# Shaping a minibinder against a MarR family regulator

The target is a MarR family transcriptional regulator from Sphingomonadales, possibly a single domain of the protein. Members of this family typically recognize DNA through a winged helix-turn-helix fold.

Target sequence: MNEARDNLGPLDRLAGYHFRRTSSAMRKDFEKAVDGLGISQVSFAVLSVISANPGIRQGEVGRMLDIQRANMVTMIGDLTKSELVTRGRDESDRRAVTLSLTPRGQDQLAASLARIQAREAKALEGLDEKQVAALIATLNAIRRNCENAD

The binder is a helical miniprotein of 68 residues.

Starting binder sequence: MSEEEVIRKYKKVAKLAGELADKYKDDPKKFSEAMRKRLKELDEETRRNLAKRADERQNWFLARVFRE

In silico complex, binder last:
Amino acid sequence: MNEARDNLGPLDRLAGYHFRRTSSAMRKDFEKAVDGLGISQVSFAVLSVISANPGIRQGEVGRMLDIQRANMVTMIGDLTKSELVTRGRDESDRRAVTLSLTPRGQDQLAASLARIQAREAKALEGLDEKQVAALIATLNAIRRNCENAD
Amino acid sequence: MSEEEVIRKYKKVAKLAGELADKYKDDPKKFSEAMRKRLKELDEETRRNLAKRADERQNWFLARVFRE
Repeated sequence: MNEARDNLGPLDRLAGYHFRRTSSAMRKDFEKAVDGLGISQVSFAVLSVISANPGIRQGEVGRMLDIQRANMVTMIGDLTKSELVTRGRDESDRRAVTLSLTPRGQDQLAASLARIQAREAKALEGLDEKQVAALIATLNAIRRNCENAD
Repeated sequence: MSEEEVIRKYKKVAKLAGELADKYKDDPKKFSEAMRKRLKELDEETRRNLAKRADERQNWFLARVFRE
């Protein structure tokens, strides 16, 4: 029997509750997709941003992804120790730590992305491209509203 | 410990963590050592309350260090 849902009372009308449940399910799917590759959802996001922006400053990655500075220091340390990321210095400001993917980091990202995309395609089964684009636009709008309410 | 005290202490520690993270941004071992040294004086009750606050704020590093 595939009933829509249990009686959640007021929770059922809260978009934030439904978002939290969906996010948790997709995080578990992500973990299964990259099992054995030694990458987390957050480190995948960090590698993706560095890949798109070679030479990006560590502080900028943290700001783009809303990752606190303490977490960035230790995460970049781990990624460097695993030889996925390399540090450099900005020519205009040598105190700025800049980041690039190593060849191993590029390979790890590509392998992870392929697996993640395969599982996401299954999670999005039944949704067409317009529905997925509308979903993404809606999520972005909600995030901006939450950030601007401060 | 009151909720107000937890919030006030957490803000101080989080600010310190940001300052040390900036100082040791390319030296995660020194960053971690400096943080552990600065937090060693906190009693168990304070650490538990601050760890819970760190979880709520998604500061994984602080949550871990407070529980050590």

The site centers on the target helix running from R69 to G77 and the loop just before it. It extends to helical residues V42 and Q58, strand residues R87 and V97, and loop residue R95.

All structures and binding changes here come from a computational model that assesses predicted interfaces, and none is measured. Each trial makes one substitution in the parent, meaning the best design so far, and is compared with that parent.

## The flanks of the interface

Trial 1. What does K25P do in the loop after the binder's first helix?

Prediction: The substitution is expected to enhance affinity. K25 lies against target V97, hydrogen bonds through its backbone to target Q58, and also bonds to the backbone of target R95. P25 gives up the R95 bond but keeps the V97 and Q58 contacts. Proline may stiffen the loop in a useful shape while offering a nonpolar surface to the valine. K25P is carried forward into the new parent.

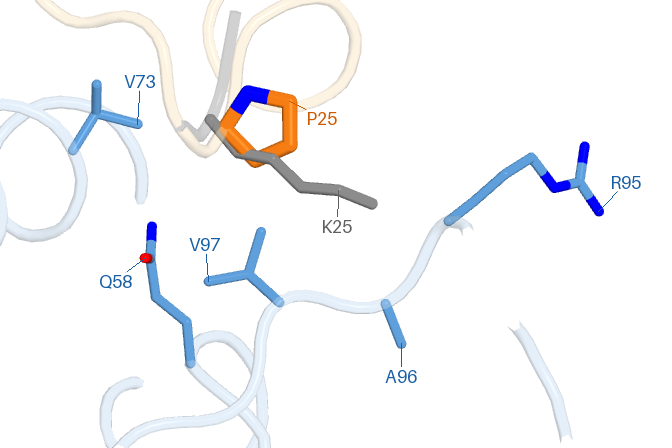
K25P is shown with target Q58, V73, R95, A96 and V97, with the old side chain in gray, the new one in orange and the target's residues in blue. In every panel, a dashed line is a polar contact in that particular model; some don't hold up in repeat predictions, and the text doesn't count them.

Trial 2. How does the binder respond to W60R in helix 4?

Prediction: The calculation strongly disfavors it. W60 rests against target V42, N71 and M75, and its backbone hydrogen bonds to N71. With arginine, the model finds no reliable placement for the binder. A broad indole ring suits the nonpolar valine and methionine, and a flexible, charged side chain is probably a poor cover for them. The parent keeps W60.

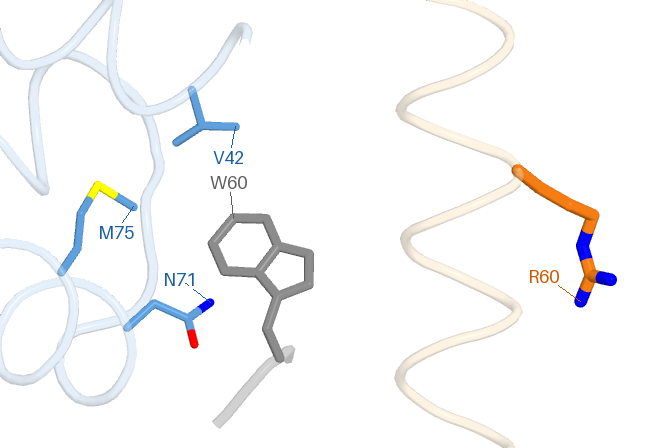
W60R is overlaid on the parent's pose near target V42, N71 and M75.

## Binder helix 1 and target R69

Trial 3. Does E19D, in helix 1, make a difference?

Prediction: Predicted affinity is essentially unchanged. E19 only grazes target R69, and the shorter D19 has no consistent contact with the target. The charge is preserved, and the glancing contact appears to contribute little. The parent retains E19.

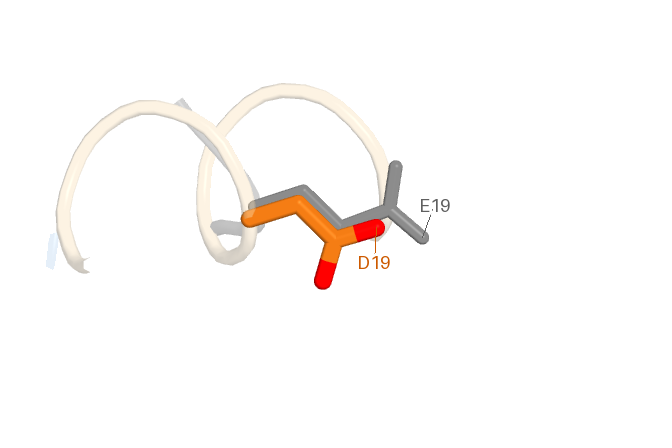
E19D is shown with no target residue close enough to be drawn.

Trial 4. What follows from D22E, about one turn farther along the helix?

Prediction: Predicted affinity is lower. D22 sits against target R69 and forms a salt bridge with it, whereas the E22 variant cannot be placed with confidence. Both side chains are acidic, so charge alone seems insufficient. Glutamate's extra methylene may put the carboxylate in a less useful position and add flexibility. D22 stays.

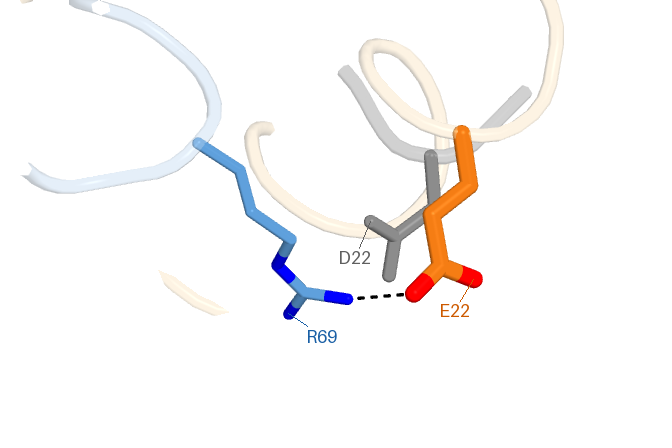
D22E is shown beside target R69.

Trial 5. What happens with D22P at the same position?

Prediction: The predicted effect is strongly negative. Proline has no carboxylate to replace the salt bridge between D22 and target R69, and the modelled binding arrangement becomes uncertain. It also lacks the backbone NH that helps hold a helix together, which may explain the larger penalty than with glutamate. Unlike loop position 25, this position is helical. The parent is unchanged.

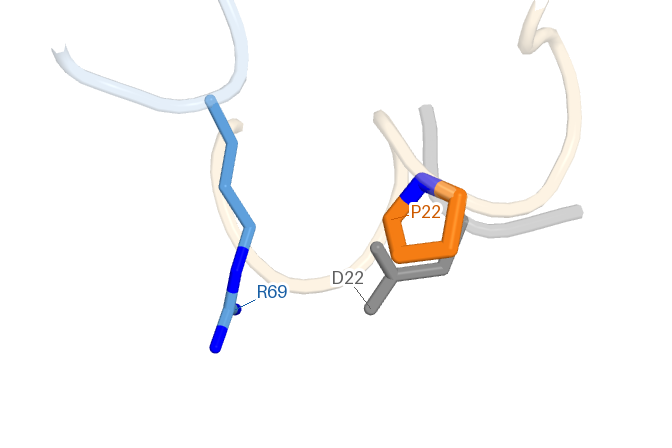
D22P is shown next to target R69.

## Around the target's central helix

Trial 6. How does Q58S fare in the binder loop between helices 3 and 4?

Prediction: The predicted effect is about neutral. Binder Q58 hydrogen bonds to target N71 through its backbone, and S58 does the same. Because the contact belongs to the main chain, shortening the side chain plausibly matters little. The parent keeps its glutamine.

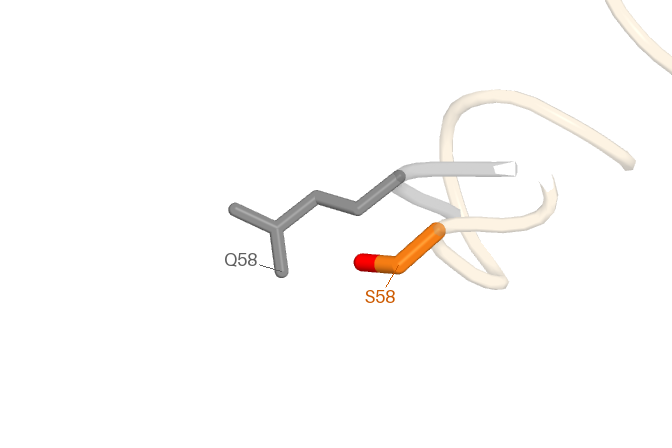
Binder substitution Q58S is shown with no target residue near enough to appear.

Trial 7. What is the effect of F31R in helix 2?

Prediction: It is predicted to diminish binding sharply. F31 lies across target A70, V73 and T74, while the R31 variant has no dependable modelled position. These target residues present methyl groups and no negative charge, so burying arginine against them is likely to be costly. The substitution is dropped.

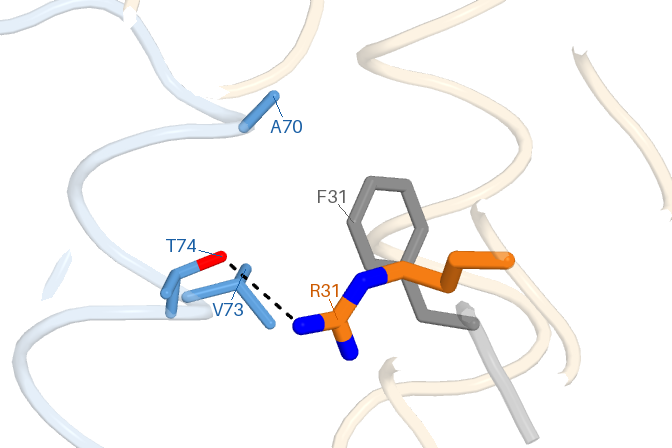
F31R is shown with target A70, V73 and T74.

Trial 8. Back in helix 1, what does D22F do?

Prediction: This substitution is expected to reduce affinity. An aromatic ring can stack against arginine, but it cannot reproduce the salt bridge from D22 to target R69, and the model does not settle on a trustworthy complex. Together with glutamate and proline, this suggests that the position needs both the charge and the short reach of aspartate. D22 remains.

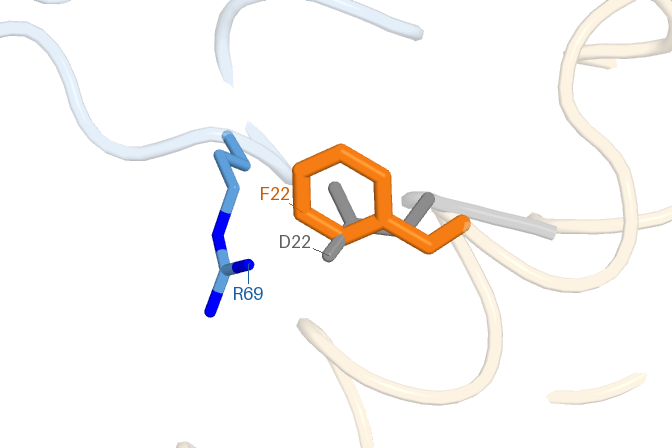
D22F is superimposed on the parent's pose beside target R69.

Trial 9. How does W60L compare with the parent?

Prediction: Predicted affinity is much lower. The W60 contacts with target V42, N71 and M75 give way to an uncertain arrangement of the two chains. Leucine is hydrophobic, yet it suffers a large penalty just as arginine does. The patch therefore seems to need the size and flat shape of tryptophan as well as its nonpolar character. W60 is retained.

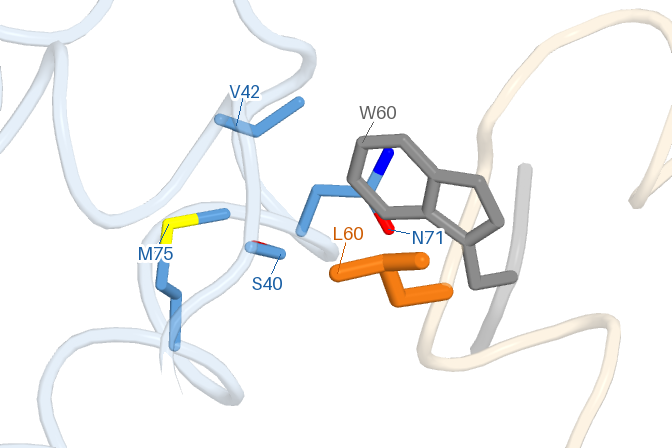
W60L is shown with target S40, V42, N71 and M75.

Trial 10. What comes of A21M in helix 1?

Prediction: It is heavily disfavored by the calculation. A21 nestles against target R69, and no convincing complex emerges with methionine in its place. Alanine's lone methyl group lets the helix approach closely, so a longer side chain may crowd the target. The parent keeps A21.

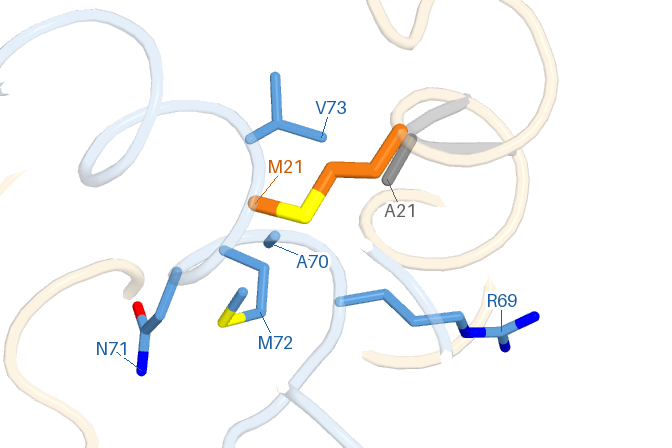
A21M is laid onto the parent's pose alongside target residues R69 through V73.

Trial 11. What does F61I do in helix 4?

Prediction: A large reduction in affinity is expected. F61 covers target A70 and T74, and its backbone hydrogen bonds to N71. The I61 variant has no reliable docking arrangement. Isoleucine is nonpolar but shorter and branched next to the backbone, so it may fail to cover the surface that the flat ring reaches. F61 stays.

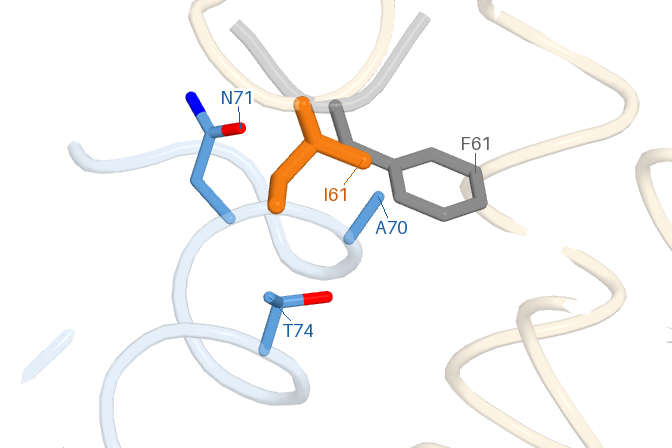
F61I is shown with target A70, N71 and T74.

## The binder loop beside target Q68

Trial 12. How does the design respond to N59H, in the loop before helix 4?

Prediction: The calculation favors it. N59 both touches and hydrogen bonds to target Q68, while H59 keeps the contact without the hydrogen bond. The imidazole ring may offer a better surface against the glutamine, although the contacts alone do not explain the gain. N59H joins K25P in the new parent.

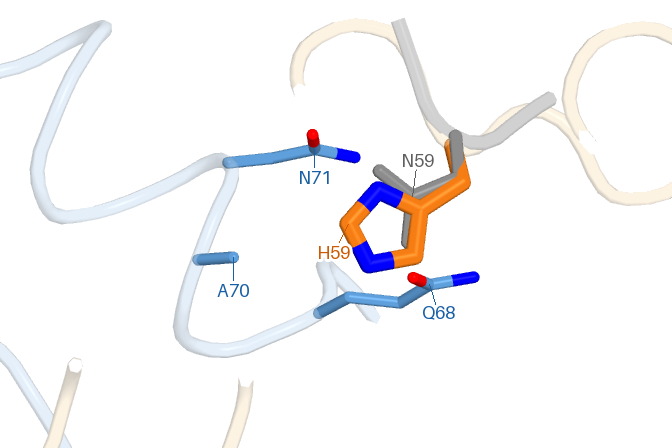
N59H is shown near target Q68, A70 and N71.

Trial 13. What happens when H59R is made at that position?

Prediction: The predicted effect is negative and large. H59 leans against target Q68, but the arginine variant cannot be positioned reliably. Asparagine and histidine are both compact and usually uncharged, so arginine's length or positive charge may be the difficulty. The parent retains H59.

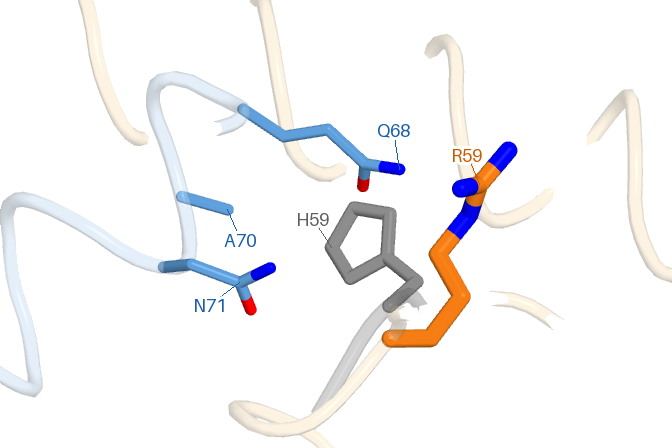
H59R is shown with target Q68, A70 and N71.

## The surface around target A70

Trial 14. What is the result of A21K in helix 1?

Prediction: Predicted affinity falls steeply. A21 fits close to target R69, and with K21 the modelled complex is uncertain. Lysine brings a positive charge near the arginine, but uncharged methionine is also heavily penalized, so bulk is the simpler explanation for both. A21 remains.

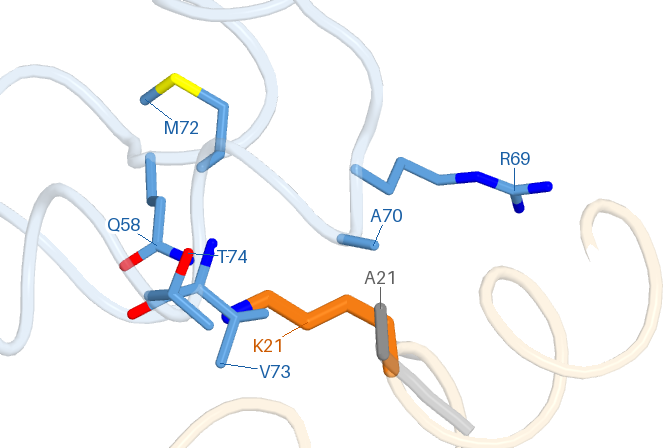
A21K is overlaid on the parent's pose with target Q58, R69, A70 and M72 through T74.

Trial 15. How does F61M fare in helix 4?

Prediction: It is predicted to diminish binding. M61 preserves the contacts of F61 with target A70 and T74 and the backbone hydrogen bond to N71, and it also rests against N71. Elsewhere, binder A21 gains contact with target A70, while binder R57 loses its backbone hydrogen bond to target Q68.

The penalty is smaller than with isoleucine, perhaps because an unbranched chain can follow the surface better. Neither seems to match the rigid, flat ring, and the parent keeps F61.

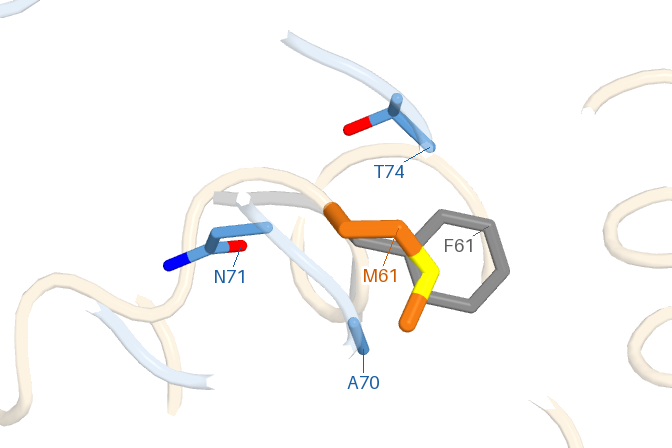
F61M is shown beside target A70, N71 and T74.

Trial 16. What does F31L do in helix 2?

Prediction: It is predicted to boost binding greatly. F31 touches target A70, V73 and T74, whereas L31 touches only A70 and V73. Binder P28 now meets T74, and binder A21 gains contact with A70.

A smaller hydrophobic side chain may let the neighboring residues settle closer while staying nonpolar, which arginine does not. The new A21 contact also appears with F61M, so it is unlikely to explain the gain alone. F31L is carried forward with K25P and N59H.

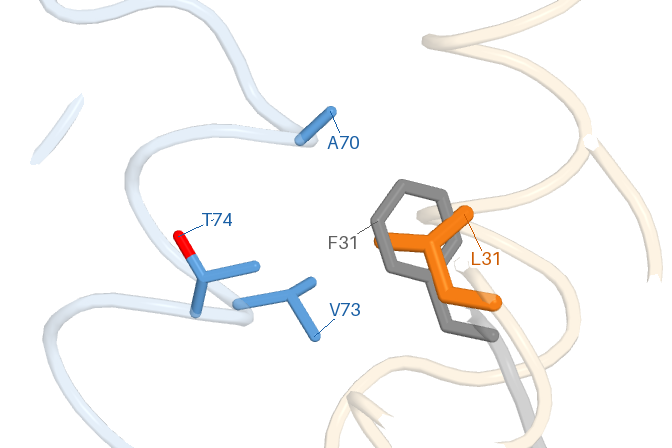
F31L is shown with target A70, V73 and T74.

Trial 17. With L31 in place, what is the effect of A21F?

Prediction: The substitution is expected to reduce affinity severely. In this parent A21 lies against both target R69 and A70, and the F21 variant yields no credible placement. Methionine, lysine and phenylalanine differ in chemistry but are all much larger than alanine, which points to a shortage of room. The parent stands.

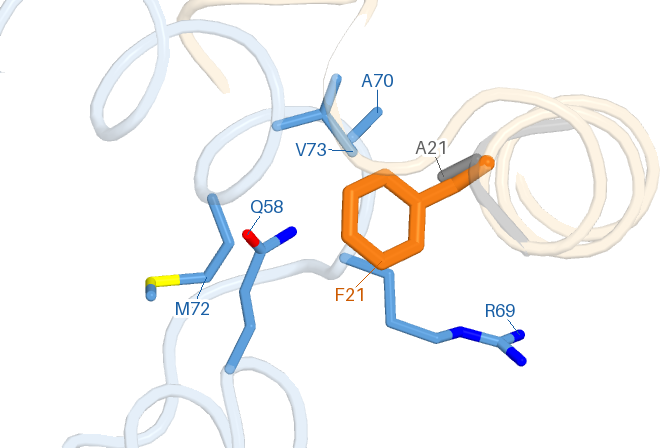
A21F is superimposed on the parent's pose near target Q58, R69, A70, M72 and V73.

## The whole interface

The best design combines K25P, N59H and F31L. Its predicted affinity is much higher than that of the starting binder, and its interface is modelled with confidence.

Final binder sequence: MSEEEVIRKYKKVAKLAGELADKYPDDPKKLSEAMRKRLKELDEETRRNLAKRADERQHWFLARVFRE

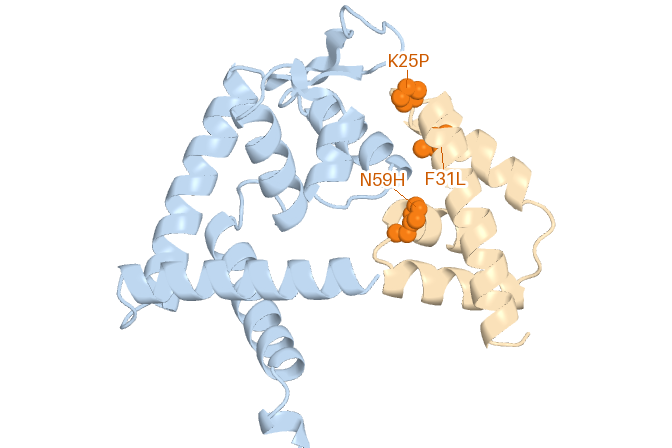
The final complex is shown with the target in pale blue, the binder in pale orange and the side chains that differ from the start as orange spheres.

The predictions favor a closely fitted, largely nonpolar cover for the target's central helix. Binder W60 supplies a broad ring against target V42, N71 and M75, and F61 a flat ring over A70 and T74. Position 31 does best with leucine, a medium-sized hydrophobic residue against A70 and V73. Next to target R69, the calculation prefers a tiny alanine at position 21 and a short, acidic aspartate at position 22.

In the loops, the predictions favor proline at position 25 against target V97 and histidine at position 59 against target Q68. Backbone hydrogen bonds link binder P25 to target Q58, binder R57 to target Q68, and binder Q58, W60 and F61 to target N71. Binder D26 and P28 also touch the target, but their preferences are untested. Positions 19 and 58 tolerate the one substitution tried at each.

The changes that the predictions disfavor are added bulk at position 21, replacement of the aspartate at 22 even by glutamate, arginine at 31, 59 or 60, and aliphatic side chains in place of the rings at 60 and 61.